User: The target is a TNase-like domain-containing protein from Alphaproteobacteria.

Target sequence: MFARHIMAICASMMIAPSAWAEEEKLPGPIPARVIRVVDGDTVTVRARIWLGQDVETSVRLSGIDTPEKRGKCEAERQAALQAEAFTAARAAPDSLVFLHDVIADKYGKRVVARILSAQGEDLGRALIAARLARPYDGGHKDGWCGN

Starting minibinder sequence: DEENEEKVRTLIKMMEENPEVNKENVDVTLSVAEGMINLVGYKIPEDKKKEFREALSKFRKALENGEDFSKVKKEIKKVMKEIVEFLKERL

This is the structural model for those sequences.
Amino acid sequence: MFARHIMAICASMMIAPSAWAEEEKLPGPIPARVIRVVDGDTVTVRARIWLGQDVETSVRLSGIDTPEKRGKCEAERQAALQAEAFTAARAAPDSLVFLHDVIADKYGKRVVARILSAQGEDLGRALIAARLARPYDGGHKDGWCGN
Amino acid sequence: DEENEEKVRTLIKMMEENPEVNKENVDVTLSVAEGMINLVGYKIPEDKKKEFREALSKFRKALENGEDFSKVKKEIKKVMKEIVEFLKERL
Repeated sequence: MFARHIMAICASMMIAPSAWAEEEKLPGPIPARVIRVVDGDTVTVRARIWLGQDVETSVRLSGIDTPEKRGKCEAERQAALQAEAFTAARAAPDSLVFLHDVIADKYGKRVVARILSAQGEDLGRALIAARLARPYDGGHKDGWCGN
Repeated sequence: DEENEEKVRTLIKMMEENPEVNKENVDVTLSVAEGMINLVGYKIPEDKKKEFREALSKFRKALENGEDFSKVKKEIKKVMKEIVEFLKERL
């Protein structure tokens, strides 16, 4: 009777899925060299993940939405270029940035993260303050065409 | 390619329009200008990019310190003109 209860407890502990069912999150900072700016909310980097080990990945800025370069109206397309340029000023090619709160994209080779500049500025927050991005939590997106 | 040519044409348009810069819009306006140089800078001579970035740095410092920036604004306009002329020749 005791042996069955002990084996059941061990089996329950072995089924505890924390490493397998939970989405992995790396708090950072992870130093990264900018390779190129893809658009206002996406940057390709070379991240230094370990001693002498680099990984190239695309990083999407968490929690924001930027206008689309292929948007339906000229106002959205112009705003998309301004957001891309703003990002390129703060995460310039060949510059050092720091990734925080990194989550892997389920189906791709990219990640979602906060990007901090070498001066400690949160790029996503800077884009929102500049009115070149909006807060976004994965729900409904308002359009960029209008007003 | 065509995407890079569009960015160059957009940079030319932005530099020719030369909007008024004040304390409320300076960070966004200068950041966008600097970012466009970073995006298409492979077509601009390094000495011109350096000259432009130095002029932007002087302008930001003058605004932060409440100093006169009229001379630096003229310097920026001159460098912007030279960059625009260079880019137009390579389109």

All structures and effects here come from comparing computed predictions, not from measurements.

The first step is Ser31Glu+Val32Leu, in binder helix 2. Ser31 rests against target Phe86 and hydrogen-bonds to Arg90, while binder Val32 touches target Gln82. What happens?

Expert: Computed binding goes down sharply. Glu31 keeps the Phe86 contact and forms a salt bridge with Arg90, and Leu32 still meets Gln82. The contacts hardly explain the drop, though the longer side chains may fit less well. The starting design remains the parent sequence.

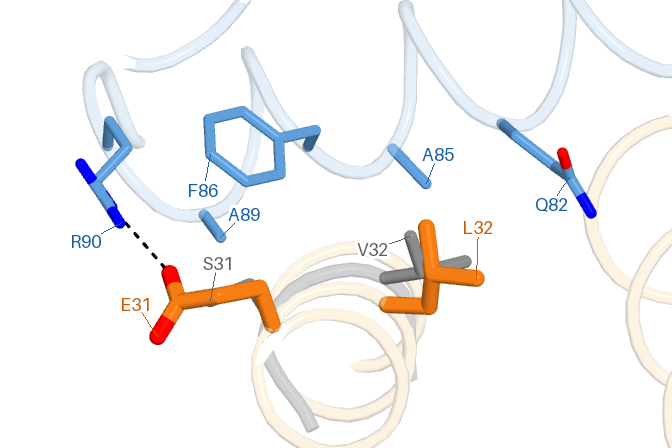
Ser31Glu+Val32Leu near target Gln82, Phe86 and Arg90, with old side chains gray, new ones orange and target residues blue. Here and below, any dashes link polar atoms that lie close in one sampled model; only those that persist from model to model count as bonds in the text.

User: What about Val28Ala+Met36Asn? In helix 2, Val28 contacts target Ala130, and Met36 contacts target Ala85.

Expert: Predicted binding is much weaker. Both new residues only graze the target, and binder Glu3 loses its salt bridge to target Lys69. Shortening these side chains probably leaves nonpolar surface uncovered.

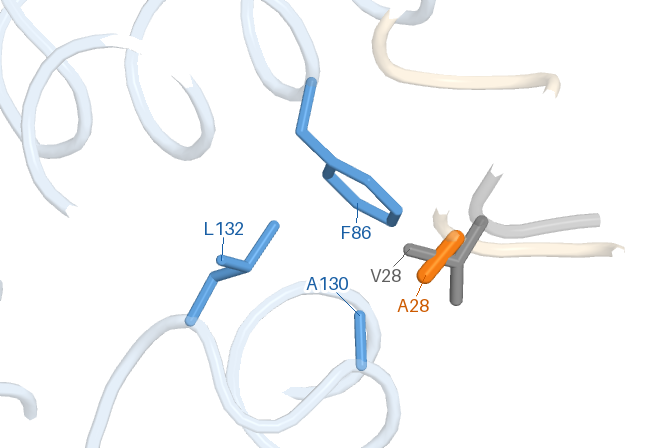
Val28Ala beside target Phe86, Ala130 and Leu132.

User: Lys7Tyr+Asp27Ala replaces Lys7 in helix 1 and Asp27 in helix 2, which form salt bridges with target Glu84 and Arg90, respectively. What is the effect?

Expert: The predicted effect is strongly negative, and the binder can no longer be placed reliably on the target. Losing the charge pairs is a plausible cause, but their shares cannot be separated.

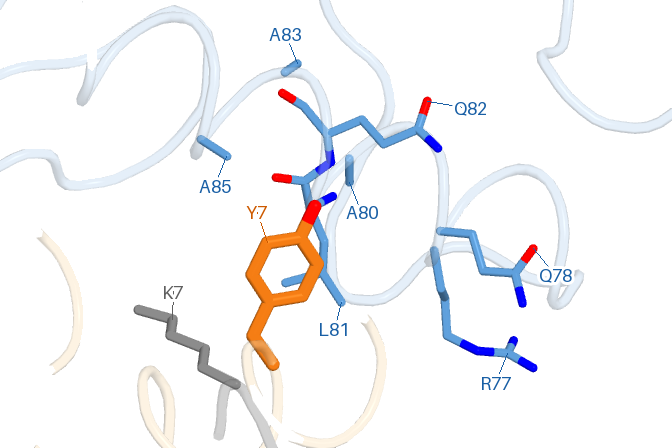
Lys7Tyr overlaid on the parent's pose, near target Gln78, Leu81 and Gln82.

User: And Lys7Tyr+Ser31Val? Lys7 pairs with target Glu84, and Ser31 meets target Phe86 and Arg90.

Expert: This is predicted to diminish binding greatly, with no dependable binding arrangement. Tyrosine lacks lysine's charge and valine lacks serine's hydroxyl, so both helices may lose a polar anchor.

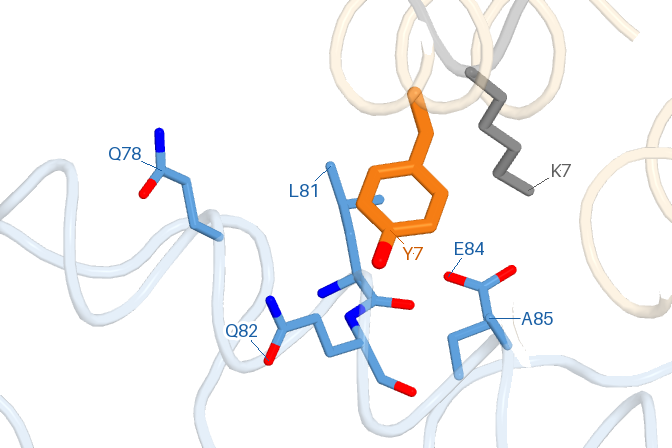
Lys7Tyr superimposed on the parent's pose, beside target Leu81, Glu84 and Ala85.

User: Next is Val32Ile+Ile44Leu. Val32 touches target Gln82, while Ile44, in a binder loop, has no lasting contact with the target.

Expert: Computed binding goes up, and this becomes the parent sequence. Ile32 still touches Gln82, and Leu44 stays off the interface. Binder Lys7 and Met14 gain packing against target Leu81 and Gln82, respectively, while binder Met36 and Asn38 lose some. Isoleucine adds a carbon while keeping valine's branching near the backbone, which may fit more snugly, although the loop change could also contribute.

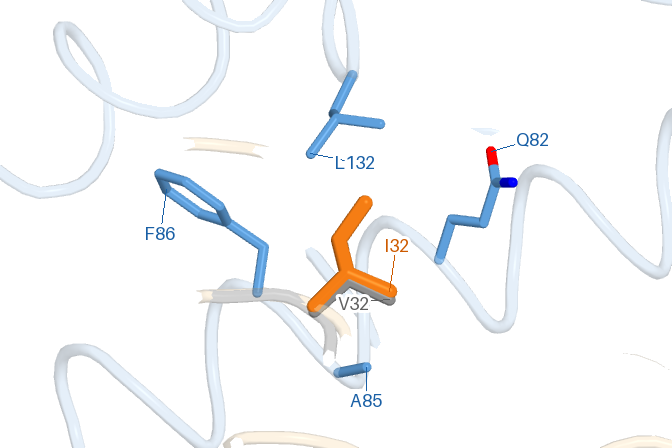
Val32Ile among target Gln82, Ala85, Phe86 and Leu132.

User: How does Glu17Thr+Leu39Tyr compare? Glu17 in helix 1 just brushes target Gln78, and Leu39 in helix 2 lies against target Glu84, Ala85 and Ala88.

Expert: It is predicted to be highly deleterious. Thr17 makes no stable contact, whereas Tyr39 keeps leucine's partners and adds hydrogen bonds to Glu84 and the Ala85 backbone. These contacts do not explain the loss.

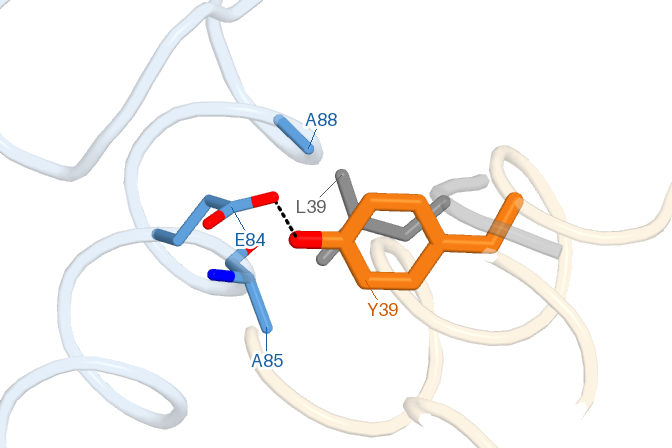
Leu39Tyr beside target Glu84, Ala85 and Ala88.

User: What about Met14Leu+Met15Gln, in helix 1? Met14 sits against target Leu81 and Gln82, and Met15 has no regular partner on the target.

Expert: The pair is predicted to boost binding, and both changes join the parent sequence. Leu14 contacts target Gln78 instead, and Gln15 remains outside the interface. The less flexible leucine may settle more easily, and glutamine may suit a position in water, but neither can take the credit alone.

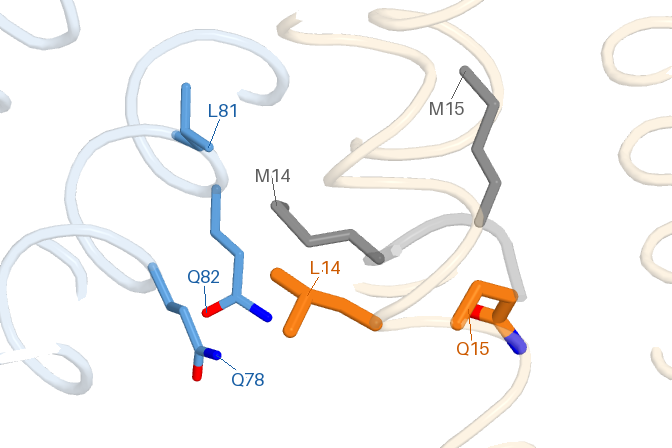
Met14Leu+Met15Gln with target Gln78, Leu81 and Gln82.

User: Then comes Lys7Tyr+Phe86Tyr. Lys7 now lies along target Leu81 and Glu84, bridging to the latter, close to the positive target Lys69. The binder's own Phe86, in helix 4, makes no consistent target contact.

Expert: Computed binding goes down steeply, and the binder's placement becomes uncertain. The missing lysine is the likelier cause, since that is the change at the interface.

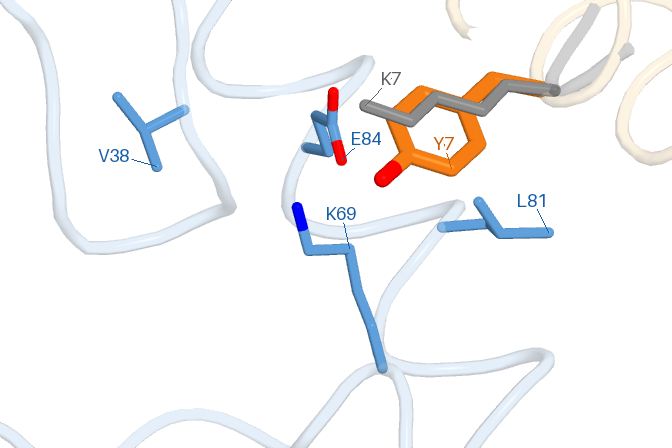
Lys7Tyr laid onto the parent's pose, near target Val38, Lys69, Leu81 and Glu84.

User: What does Glu34Asn+Arg60Tyr do? Glu34 in helix 2 touches target Ala89, and Arg60 in helix 3 is near the similarly charged target Arg90.

Expert: Predicted binding is far weaker, and no trustworthy complex emerges. Removing a repulsion might be expected to help, so perhaps lost packing or a disturbed binder fold outweighs it.

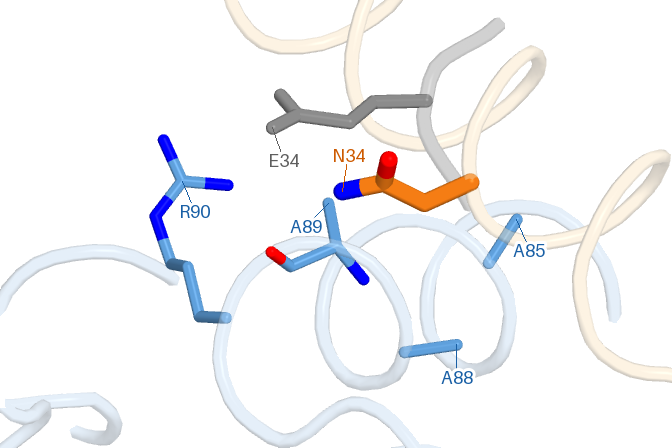
Glu34Asn overlaid on the parent's pose, beside target Ala88, Ala89 and Arg90.

User: And Asp27Leu+Asn38Asp? Asp27 pairs with target Arg90. Asn38, also in helix 2, hydrogen-bonds to the backbone of target Ala88 and touches target Ala92.

Expert: The predicted effect is negative and large. Leu27 loses touch with the target, and Asp38 rests on Ala88 without the hydrogen bond. Leucine cannot form a salt bridge, and aspartate's side chain cannot donate to a backbone carbonyl as asparagine's can, so both changes may cost something.

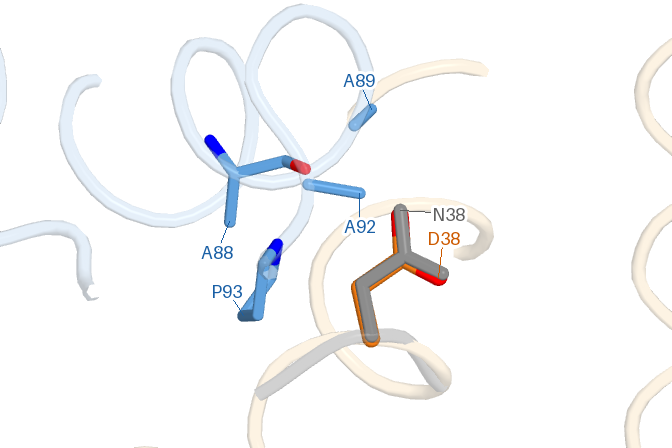
Asn38Asp near target Ala88, Ala89, Ala92 and Pro93.

User: In Leu14Ala+Ser31Asp, the outgoing leucine touches target Gln78, and the serine meets target Phe86 and Arg90. How does it fare?

Expert: It is predicted to diminish binding substantially. Ala14 no longer reaches the target, while Asp31 keeps Phe86 and forms a salt bridge with Arg90. Lost packing at position 14 may matter, and target Arg90, already paired with binder Asp27, may gain little from another acid.

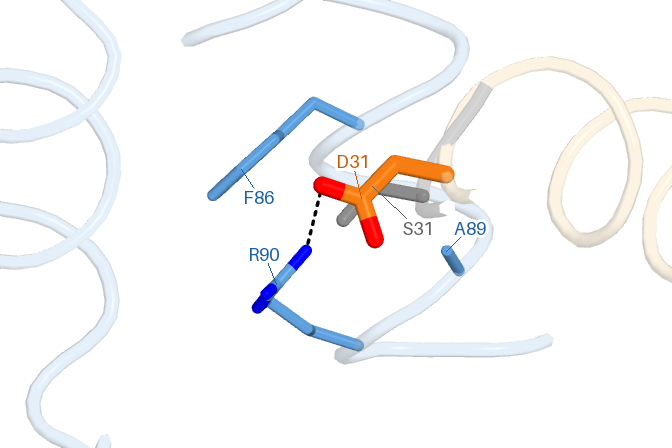
Ser31Asp beside target Phe86, Ala89 and Arg90.

User: What about Lys7Glu+Gly35Asp? Lys7 bridges to target Glu84, and Gly35 in helix 2 skims target Ala85, Ala88 and Ala89.

Expert: Computed binding goes far down, leaving no well-defined docking position. Glu7 would probably repel Glu84, and Asp35 would push a charge into a tight, nonpolar spot.

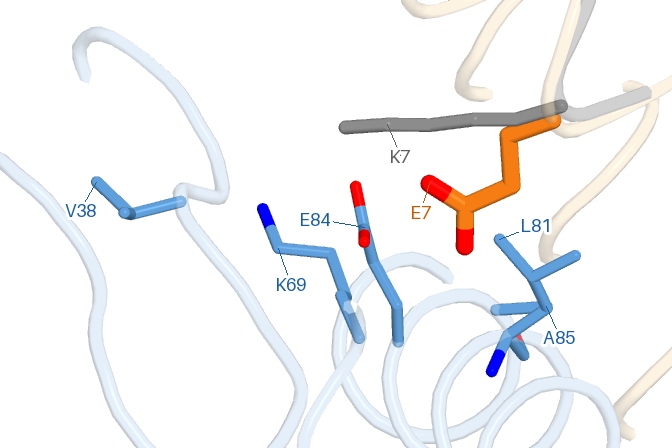
Lys7Glu superimposed on the parent's pose, near target Lys69, Leu81 and Glu84.

User: The next step is Ile32Val+Glu51Lys. Ile32 now contacts target Gln82 and Ala85, while Glu51 in helix 3 has no persistent target partner.

Expert: This is predicted to be strongly deleterious. Val32 keeps Gln82 but loses Ala85, and binder Lys7 and Leu11 come away from target Leu81. New contacts, including a salt bridge from binder Lys13 to target Glu74, do not compensate. This fits the idea that isoleucine's extra carbon helps, though the charge reversal at position 51 may matter too.

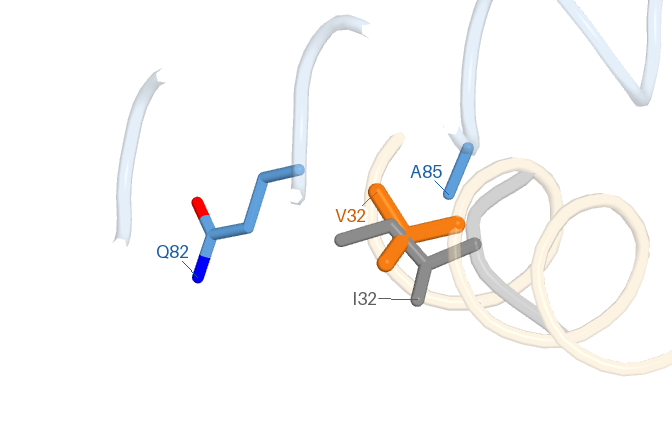
Ile32Val next to target Gln82 and Ala85.

User: And Lys7Phe+Asn38His? Lys7 engages target Leu81 and Glu84, and Asn38 bonds to the backbone of target Ala88.

Expert: Predicted binding is much weaker, and where the binder sits is unclear. Phenylalanine cannot replace the salt bridge, and histidine's ring may not reproduce asparagine's hydrogen-bond geometry.

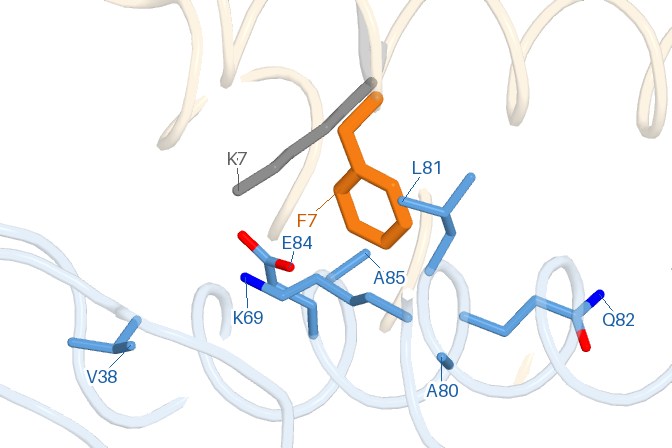
Lys7Phe laid onto the parent's pose, beside target Lys69, Leu81 and Glu84.

User: What happens with Leu11Phe+Leu39Phe? Leu11 in helix 1 lies against target Leu81 and Gln82, and Leu39 against target Ala88.

Expert: Computed binding goes down heavily. Phe11 only grazes Leu81, and Phe39 contacts target Glu84 and Ala88. Binder Glu34 loses its packing and binder Asn38 its backbone hydrogen bond, suggesting that the bulky rings shift the helices out of place.

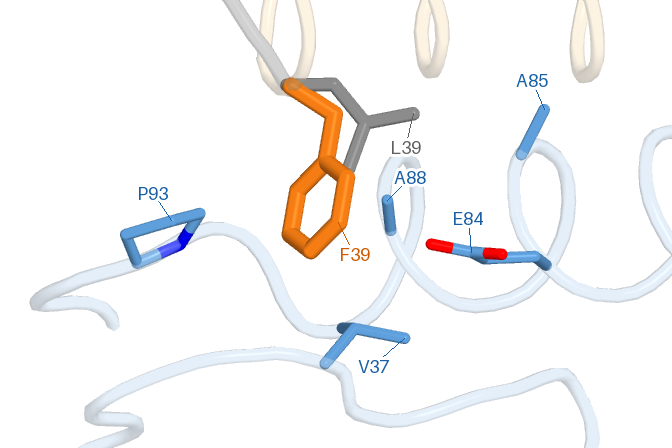
Leu39Phe near target Glu84, Ala85 and Ala88.

User: How about Leu11Ile+Asn38Gln? Leu11 touches target Leu81 and Gln82, and Asn38 meets target Ala92 and the Ala88 backbone.

Expert: The predicted effect is negative. Ile11 keeps only Leu81, while Gln38 retains the hydrogen bond but leans on Ala88 instead of Ala92. Binder Ile32 and Leu39 lose their contacts with target alanines, so shape seems to matter even when the chemistry is conserved.

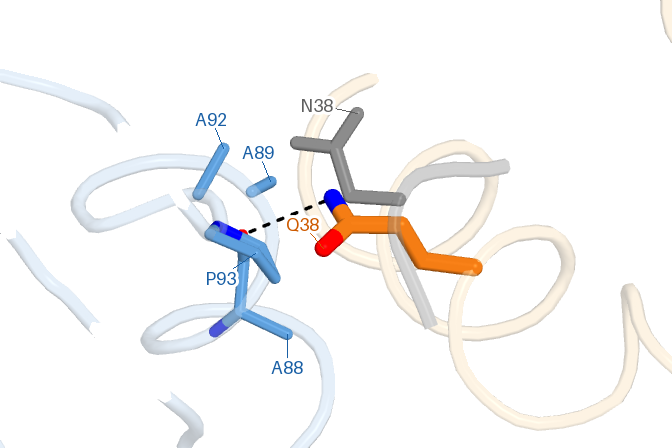
Asn38Gln beside target Ala88, Ala89, Ala92 and Pro93.

User: Thr10Val+Ser31Asp changes Thr10, which touches target Leu81 from helix 1, and Ser31, the partner of target Phe86 and Arg90. What follows?

Expert: The pair is predicted to diminish binding severely, and the modelled placement is unreliable. Valine is close to threonine in size, and every variant replacing Ser31 fares poorly, so suspicion falls on the aspartate, without proof.

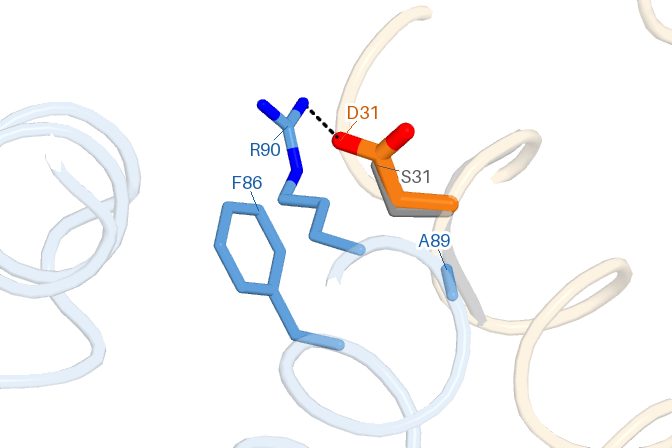
Ser31Asp overlaid on the parent's pose, with target Phe86, Ala89 and Arg90.

User: And Thr10Asn+Glu34Met? Thr10 rests on target Leu81, and Glu34 on target Ala89.

Expert: This is predicted to be about neutral, so the parent sequence stays. Both new residues keep those contacts, and binder Leu11 gains one with target Ala85. These positions may depend more on packing than on a particular polar group.

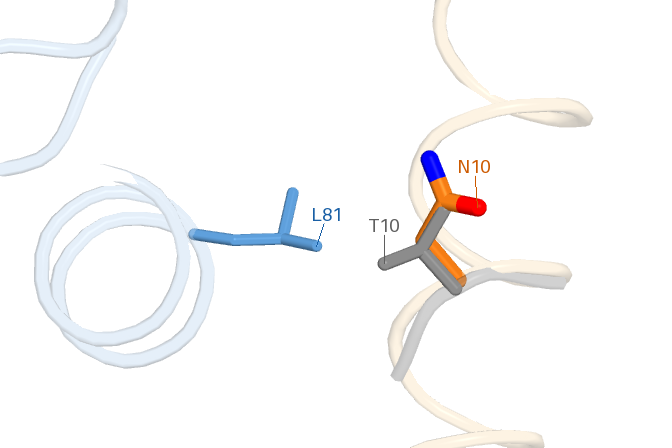
Thr10Asn next to target Leu81.

User: What about Lys7Tyr+Leu14Asn? Lys7 holds the salt bridge to target Glu84, and Leu14 contacts target Gln78.

Expert: Predicted binding is far weaker, with no convincing bound arrangement. Helix 1 probably suffers from losing a charge pair and a nonpolar contact together.

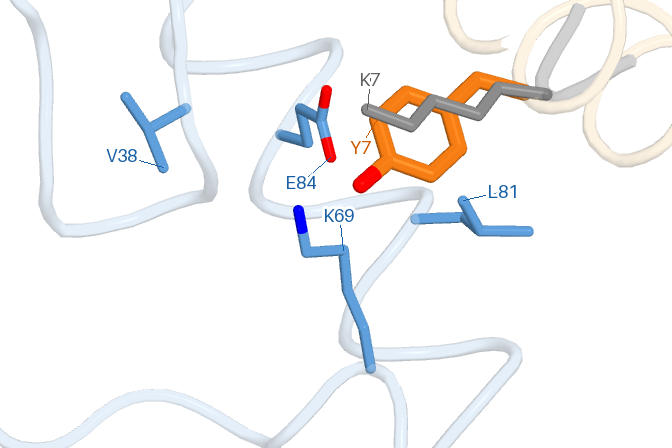
Lys7Tyr superimposed on the parent's pose, among target Val38, Lys69, Leu81 and Glu84.

User: Which design is best overall?

Expert: It is the one carrying Met14Leu+Met15Gln+Val32Ile+Ile44Leu. Its predicted binding is much stronger than the starting design's, and its interface is modelled with confidence.

Final sequence: DEENEEKVRTLIKLQEENPEVNKENVDVTLSIAEGMINLVGYKLPEDKKKEFREALSKFRKALENGEDFSKVKKEIKKVMKEIVEFLKERL

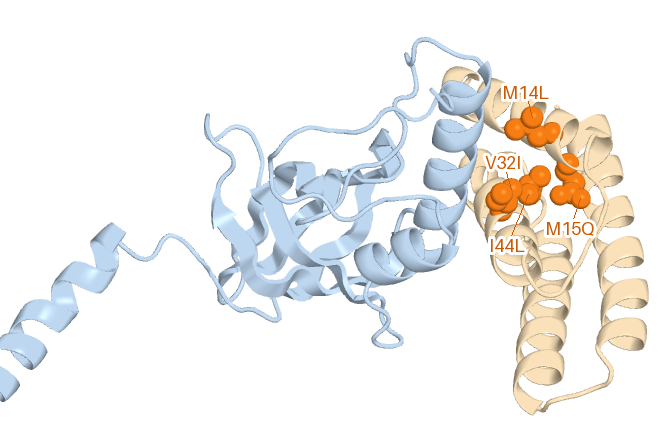
The whole final complex, with the target pale blue, the binder pale orange and side chains that differ from the start as orange spheres.

User: What does this target want from a binder?

Expert: The predictions favor binder helices 1 and 2 lying along the target's helical stretch from Gln78 to Arg90, held by polar anchors. Binder Lys7 supplies a positive charge for target Glu84, and binder Asp27 a negative one for target Arg90. Binder Ser31 offers Arg90 a small hydroxyl side chain, and binder Asn38 offers an amide to the backbone of target Ala88.

Around these, they favor aliphatic side chains on the binder: Leu11 against target Leu81 and Gln82, Leu14 against Gln78, Val28 against Ala130, Ile32 against Gln82 and Ala85, and Leu39 against Ala88. Binder positions 10 and 34 appear more tolerant, accepting asparagine and methionine together.

The predictions argue against aromatic rings at binder positions 7, 11 and 39, acids at 7, 31, 35 and 38, and shorter side chains at 14, 28 and 32. Because the changes all come in pairs, each single-position preference is an inference. Overall, a close fit that preserves the existing anchors is favored over extra salt bridges or hydrogen bonds.